Researcher: The target is ribosomal protein L11 methyltransferase from the Bacteroidota/Chlorobiota group: MTTDDIYLEIKIAIPDTHQEMLISELIELDFSGFDQYDDYLLAYIPQRNYNDVAREYVESWLSAQSVVCTYEQETVYEPKNWNEEWEKTIQPMQIGQFYVRPTWTPTPTPEGLYLLEIDPKMAFGTGYHETTRCMLRMLPNVVKKGQKVLDIGTGTGILAIAALKLGARNAFGFDIDEWSAVNATENALINEVSDLFEIREGSFETLPERAAFELVLANVNRNMLLDMAPAITACVATGGDLLLSGLLISDEDAIRSNKSYAALQLHDRIQENEWICLHYRKDPE

The starting minibinder is: MKPGERRLIRILVNGEILVAEVESGEEEISEAEELDIIFRSLEKLARQEGLSGEEYREAHLKALFFYFVPGLRNPKSVVFTLEN

This is the structural model for those sequences.
Amino acid sequence: MTTDDIYLEIKIAIPDTHQEMLISELIELDFSGFDQYDDYLLAYIPQRNYNDVAREYVESWLSAQSVVCTYEQETVYEPKNWNEEWEKTIQPMQIGQFYVRPTWTPTPTPEGLYLLEIDPKMAFGTGYHETTRCMLRMLPNVVKKGQKVLDIGTGTGILAIAALKLGARNAFGFDIDEWSAVNATENALINEVSDLFEIREGSFETLPERAAFELVLANVNRNMLLDMAPAITACVATGGDLLLSGLLISDEDAIRSNKSYAALQLHDRIQENEWICLHYRKDPE
Amino acid sequence: MKPGERRLIRILVNGEILVAEVESGEEEISEAEELDIIFRSLEKLARQEGLSGEEYREAHLKALFFYFVPGLRNPKSVVFTLEN
């Protein structure tokens, strides 16, 4: 779905018992969404994808059913930036030692808290998900002044920015998603840490050869943490720290039994709801 | 969203239907709270199923569309496809 498409909403009176069959047919005609009610269905398709052939097919399908089904109405929806409406609902919040807010709600920072201004542009790491909160709560326990930080899957950049606010020397972040790299760059500017935070679109190939970091952060899903485990642990400097999140409680055993992570010392663990953050340390040799 | 209301957000990805379930607790919740629950549920789905950043953004935009466009609607289920 793009913000510049005109959408058609098609209202079809149809019993609940037949709605799943109709949805299956409409998906094959490139309909992109459906709202289901007890006695009708609203079906959505980009106007550019709906023609008389498709309409005739739909009407024929409806007339062939043994129950009454009626093509009732078409409504046109012009493009609109619904993301801006969502942005208005976002509220500042305290997370551990941080006060996280978007730039458009500039409420005063409570005394003693570090300010993080994050404009959520549909990237991960807005501060409202449990995994981001777990990571932010752990950071003051692991960040030391002068450290180099790596943020794997940096998203909005919130974790690297937080580490810099705590006194890290510099941060490197990467994300395979171009949108995330752009959003992190914008947030780094907003937080006045652009000169300390290098951001790249990509993965481990964006790093200098044999790069090692005193603190490595990774808030990505379980499968990525498992797949990248040798590369992640290799980036942790001797005596360094590794924080992992993006993990459910049910994922913990798989992470802890992975041979790369098992070679590190599990130092701490925190949890919010079903989500966990694991703190590993790479002991001096 | 009314107390105890439940909404299924079903996302079709490569012929498979993925389900995010959104439910209010015992109390009526505001629009801001409802959107927060929806997006935390979508983010959880995205992480569990390994959605790309592009797939997640499409899901985010479609969830917003289906939240705001209907006006007085409270559908039993919202279904959308991720294509691109």

Modeller: Every structure and binding effect here is a computational prediction, not a measurement.

Researcher: The first trial is L61Q, in the binder's second helix, where leucine rests against target Met122. What happens?

Modeller: It is predicted to be neutral, so the starting design remains the template, the one each trial builds on. Glutamine also reaches Met122, which apparently does not require leucine.

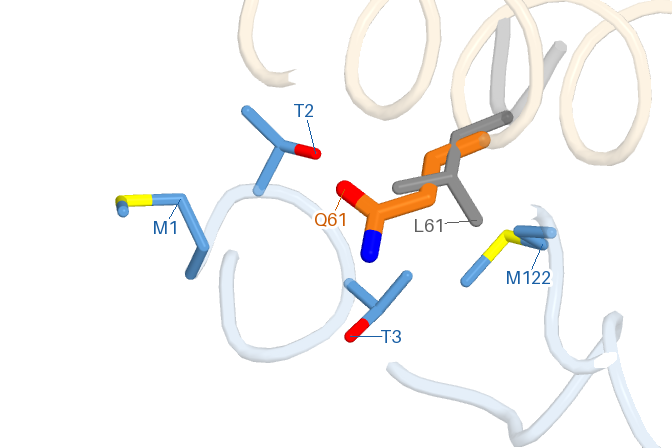
L61Q near target Met1 and Met122, with the old side chain gray, the new one orange and target residues blue. In every panel, a dashed line is a polar contact in that particular model; the discussion ignores those that don't recur across predictions.

Researcher: And F39L/R47Q/F80Y? In the first helix, Phe39 meets target Trp86 and Arg47 hydrogen-bonds to target Thr131 and Asn219. Third-strand Phe80 grazes target Ser32.

Modeller: Predicted affinity falls steeply. Leu39 keeps its partner, but Gln47 lies against target Asn221 and Gly246 without those hydrogen bonds, a plausible part of the cost.

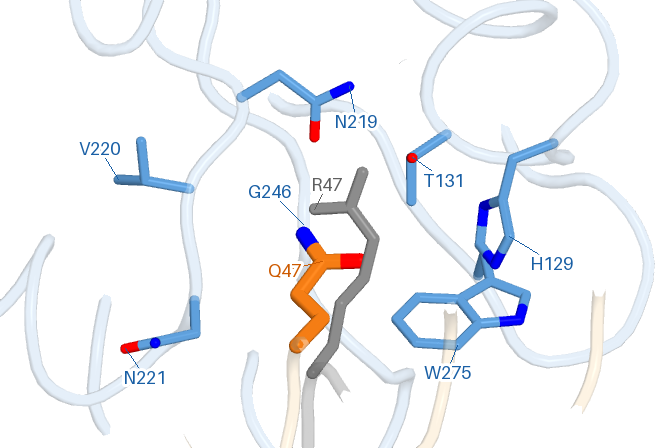
R47Q with target Thr131, Asn219 and Asn221.

Researcher: Q48Y/L64P/F80R changes Phe80 again, along with Gln48, against target Leu248, and Leu64, against target Trp82, Asn83 and Trp86.

Modeller: That scores far below the template. No reliable pose emerges, though proline may well disrupt the second helix.

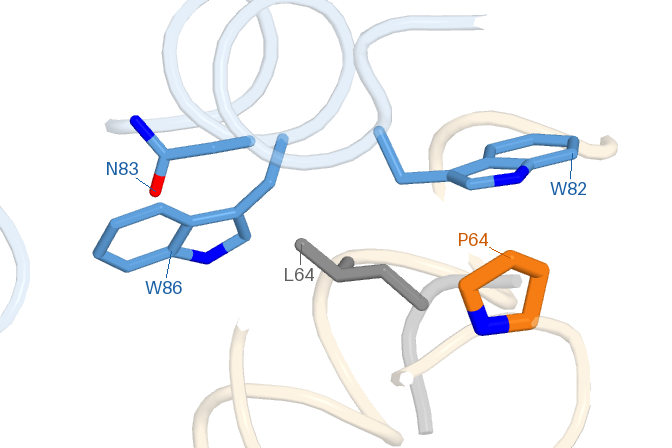
L64P with target Trp82, Asn83 and Trp86.

Researcher: What about L61Q/K62A/P70M, all in the second helix? Leu61 touches target Met122, Lys62 target Met1, and Pro70 skims target Asp35 and Tyr37.

Modeller: It comes out ahead in the prediction and becomes the template. Ala62 has no stable contact, while Met70 takes over target Gly33 and Tyr44 from binder Phe66. The binder's first strand now pairs with target Gln36, originally a partner of the third strand. Removing a helical proline may help, but that replacement is not isolated.

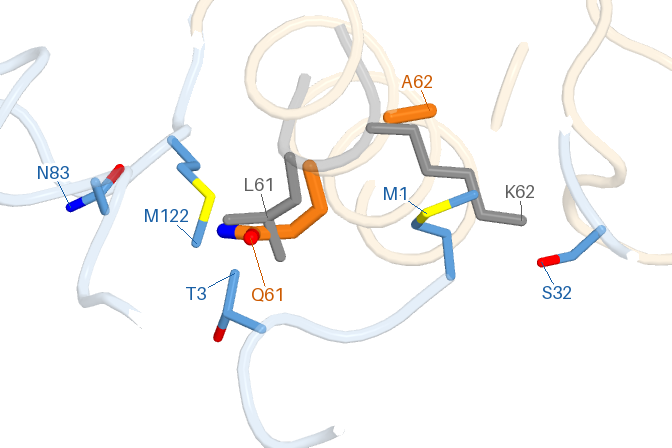
L61Q/K62A with target Met1 and Met122.

Researcher: In I17L/E54L/L64F, Ile17 brushes target Ile27, Glu54 brushes target Asp177, and Leu64 sits against target Trp82 and Trp86.

Modeller: This design is predicted to bind more weakly, although Leu17 settles against Ile27 and Phe64 adds target Met122. The contacts do not explain the decline.

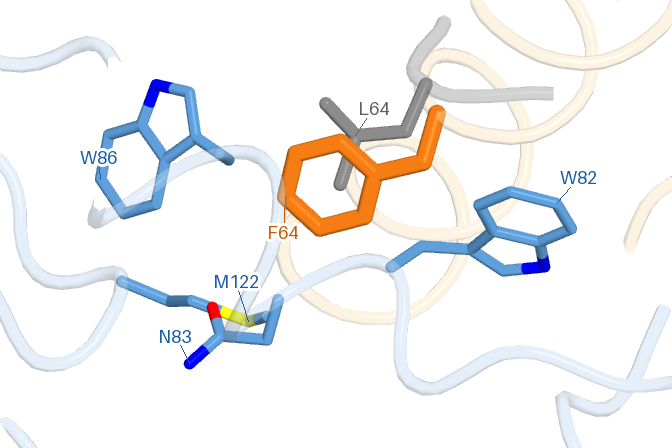
L64F with target Trp82, Trp86 and Met122.

Researcher: How does R10Y/D36I/E43Y fare? First-strand Arg10 forms a salt bridge with target Glu20. In the first helix, Asp36 grazes target Tyr128, and Glu43 meets target Phe124 and His129.

Modeller: It comes out far behind in the prediction. Without a trustworthy pose, the loss cannot be traced to any one replacement.

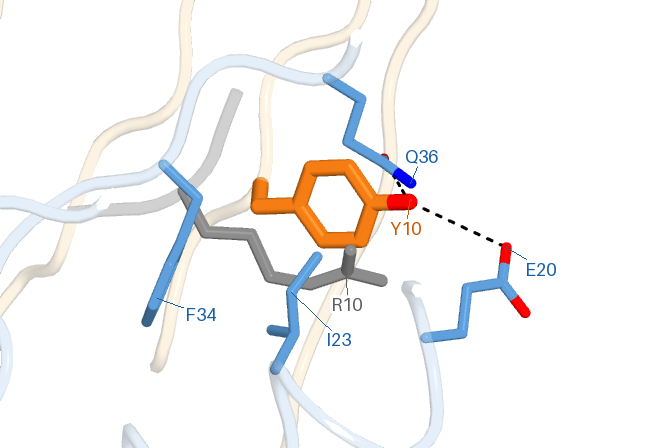
R10Y with target Glu20, Phe34 and Gln36.

Researcher: M70A shortens the methionine lying on target Gly33 and Tyr44.

Modeller: Predicted affinity rises, making this the template. Alanine itself makes little contact, but binder Phe66 returns to Gly33 and Tyr44. A small side chain probably leaves its neighbour room.

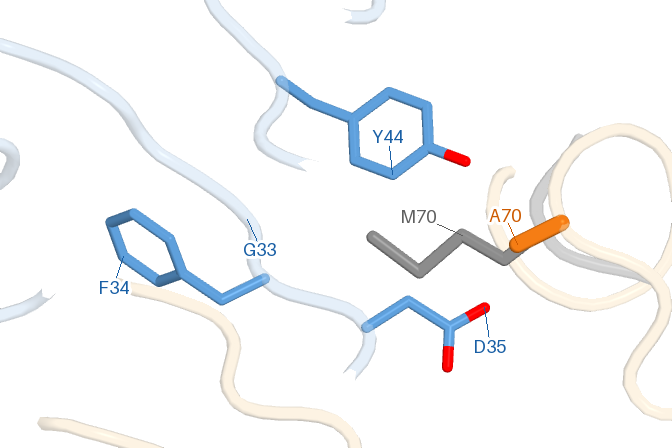
M70A with target Gly33 and Tyr44.

Researcher: A32H/Q61Y/A70V enlarges lightly engaged residues: Ala32 near target Gln91, Gln61 near target Met1, and Ala70 near target Tyr44.

Modeller: The combination is predicted to be deleterious. His32 reaches target Gln91 and Tyr128, Tyr61 target Met1, Thr3 and Trp82, and Val70 target Asp35 and Tyr44. The extra bulk may hinder the fit despite adding contact.

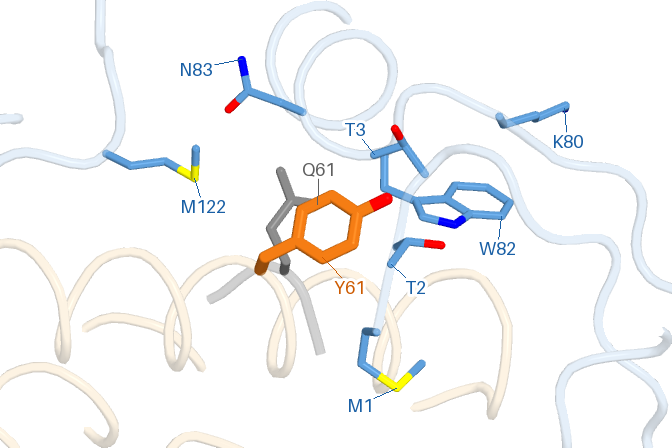
Q61Y with target Met1, Thr3 and Trp82.

Researcher: And R40Q? This first-helix arginine bridges to target Glu130 but sits near the positive target Arg133.

Modeller: It scores level with the template, which stays. Glutamine hydrogen-bonds to the backbone of target Tyr128. That bond and reduced repulsion may offset the lost salt bridge.

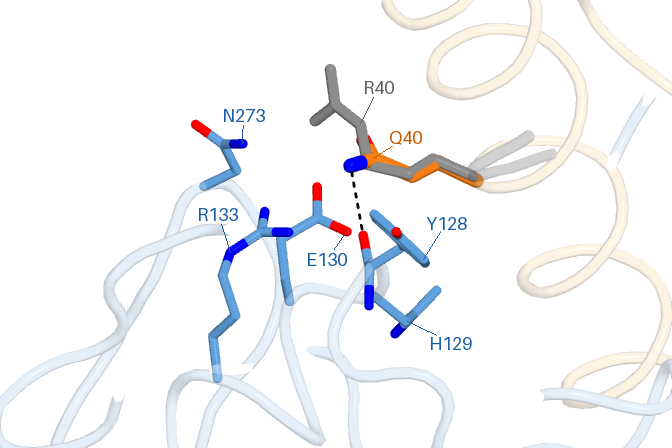
R40Q with target Tyr128, Glu130 and Arg133.

Researcher: G53T/F68L alters the second helix, where Gly53 skims target Asp177 and Phe68 lies against target Trp82, Glu85 and Trp86.

Modeller: Predicted affinity falls sharply. Thr53 meets Asp177, but Leu68 hardly reaches the target, and binder Arg7 loses target Asp35 and Tyr37. Lost aromatic packing against the tryptophans is a likely cause, although Thr53 could contribute.

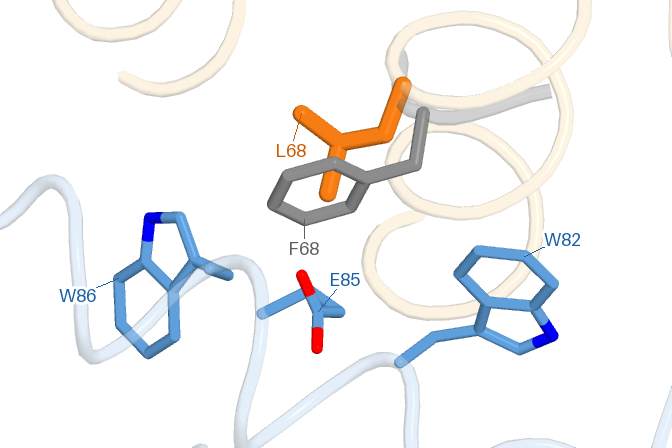
F68L with target Trp82, Glu85 and Trp86.

Researcher: What of R47Y/E54R? Arg47 hydrogen-bonds to target Thr131 and Asn219, while Glu54 only brushes target Asp177.

Modeller: The pair is predicted to be neutral and is not kept. Tyr47 preserves both bonds and adds packing against target Phe124 and His129, while Arg54 stays peripheral. Reach and hydrogen bonding seem more important than charge at 47.

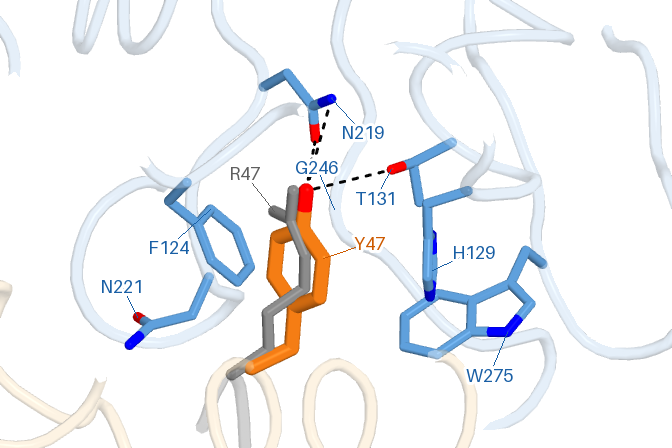
R47Y with target Phe124, Thr131 and Asn219.

Researcher: I11L changes a first-strand residue in faint contact with target Met1, Ser32 and Gly33.

Modeller: Predicted affinity holds steady, and the template stays. Leucine only grazes Ser32, so presumably neither side chain contributes much.

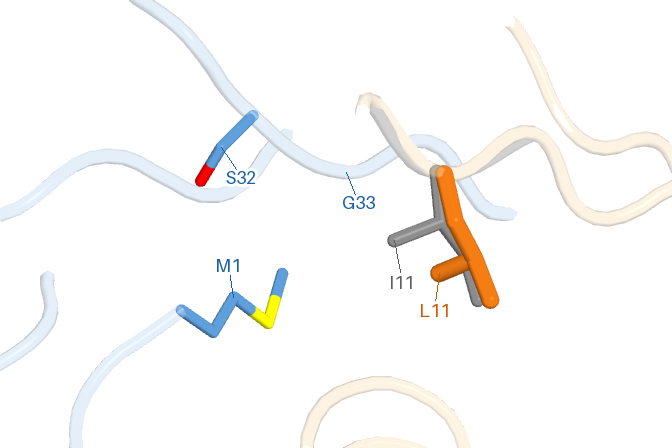
I11L with target Met1, Ser32 and Gly33.

Researcher: R10W/I11Q replaces that isoleucine together with Arg10, which bridges to target Glu20 and pairs with the backbone of target Phe34.

Modeller: This is predicted to bind more tightly and becomes the template. Trp10 covers target Tyr7, Ser32 and Gly33, and Gln11 pairs backbone to backbone with Ser32. The strand appears to shift register, with binder Arg7 now bridging to Glu20 and binder Arg6 to target Asp35. Glycine's lack of a side chain may make room for the flat ring, but neither replacement can take sole credit.

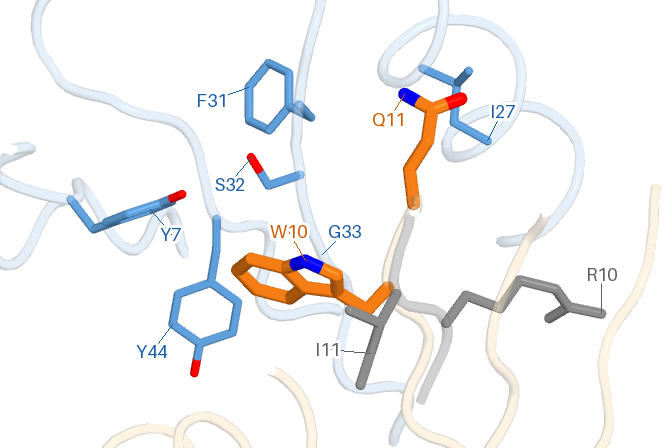
R10W/I11Q with target Tyr7, Ser32 and Gly33, the old binder overlaid on the new pose.

Researcher: What does E43Y do alone? Glu43 currently rests on target His129.

Modeller: It comes out even in the prediction and is not adopted. Tyrosine adds target Phe124 and Trp275 and hydrogen-bonds to target Thr131, but binder Arg47 loses its own bond to Thr131, so the changes may cancel.

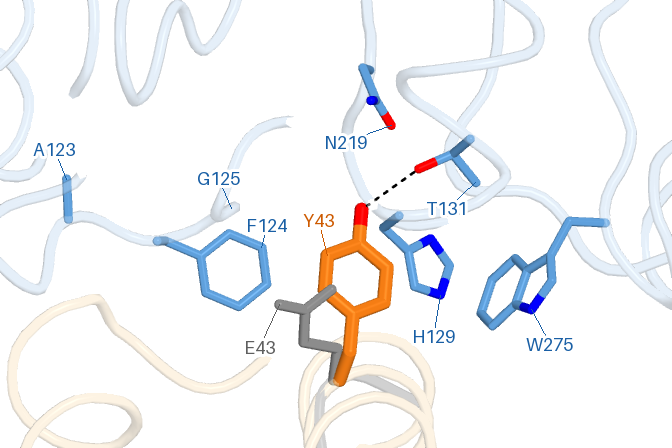
E43Y with target Phe124, His129 and Thr131.

Researcher: In R6M/Q61F, Arg6 bridges to target Asp35 and hydrogen-bonds to target Tyr37, while Gln61 touches target Met1.

Modeller: It scores below the template. Met6 finds no lasting contact, and Phe61 moves onto target Thr3 and Tyr7. Either the lost polar links or the bulk at 61 could be responsible.

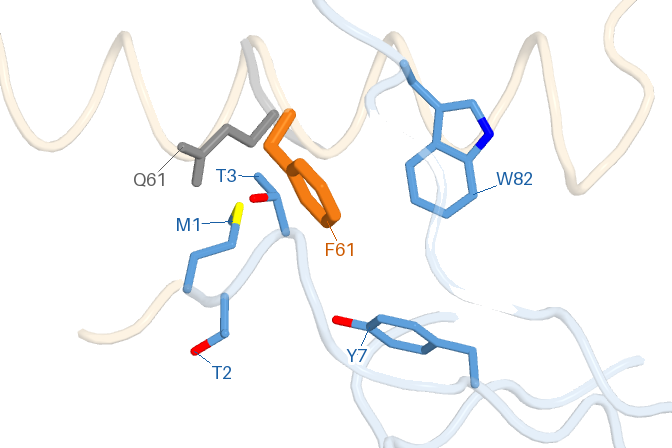
Q61F with target Met1, Thr3 and Tyr7.

Researcher: And R7N? Arg7 has a salt bridge to target Glu20 and a backbone bond to target Gln36.

Modeller: Predicted binding is about the same, so the template stands. Asparagine keeps the backbone pairing, suggesting that the salt bridge is dispensable.

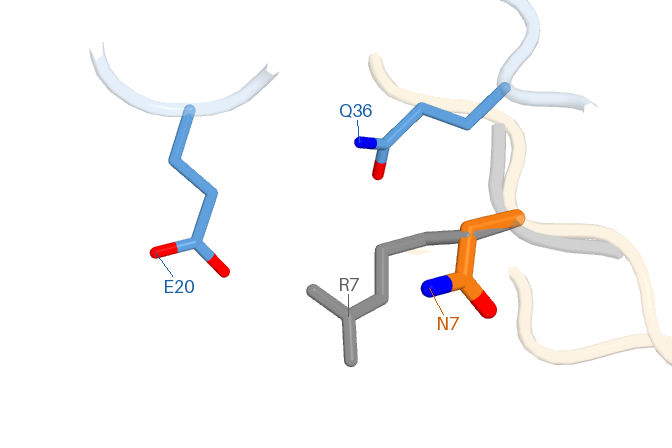
R7N with target Glu20 and Gln36.

Researcher: R47G/V69Q changes Arg47, bonded to target Thr131 and Asn219, and second-helix Val69, against target Tyr77 and Trp82.

Modeller: It comes out behind in the prediction. Gln69 keeps both neighbours, while Gly47 loses the hydrogen bonds and may loosen its helix. A polar group against the aromatic rings could also cost something.

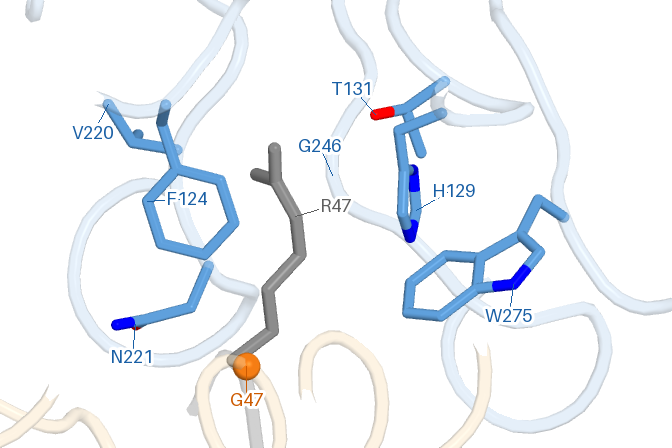
R47G with target Thr131, Asn219 and Trp275.

Researcher: Which design is best overall?

Modeller: The one carrying R10W/I11Q/L61Q/K62A/P70A, which comes out far ahead of the start in the prediction and has a confidently modelled interface: MKPGERRLIWQLVNGEILVAEVESGEEEISEAEELDIIFRSLEKLARQEGLSGEEYREAHQAALFFYFVAGLRNPKSVVFTLEN

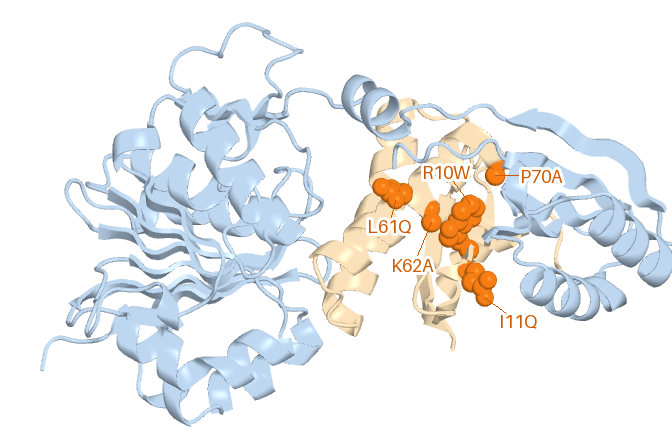
The final complex, with the target pale blue, the binder pale orange and side chains that differ from the start as orange spheres.

Researcher: What does this target want from a binder?

Modeller: The predictions favor a strand paired with the target's backbone, plus two helices covering its aromatic residues. Binder positions 7, 9 and 11 pair with target Gln36, Phe34 and Ser32. The favored strand has Trp10 together with Gln11, and Arg6 facing target Asp35.

On the helices, they favor hydrophobic Leu35, Phe39, Leu64, Phe68 and Val69 around target Trp82 and Trp86, and a long hydrogen-bonding side chain at 47, arginine or tyrosine, reaching target Thr131 and Asn219. Small alanine suits position 70, while the salt bridges from 7 and 40 each appear optional.

They argue against proline or phenylalanine at 64, aromatic rings at 61, shorter residues at 47 or 68, and losing Arg6, although each warning comes from combined replacements. Added contact alone does not reliably raise predicted affinity.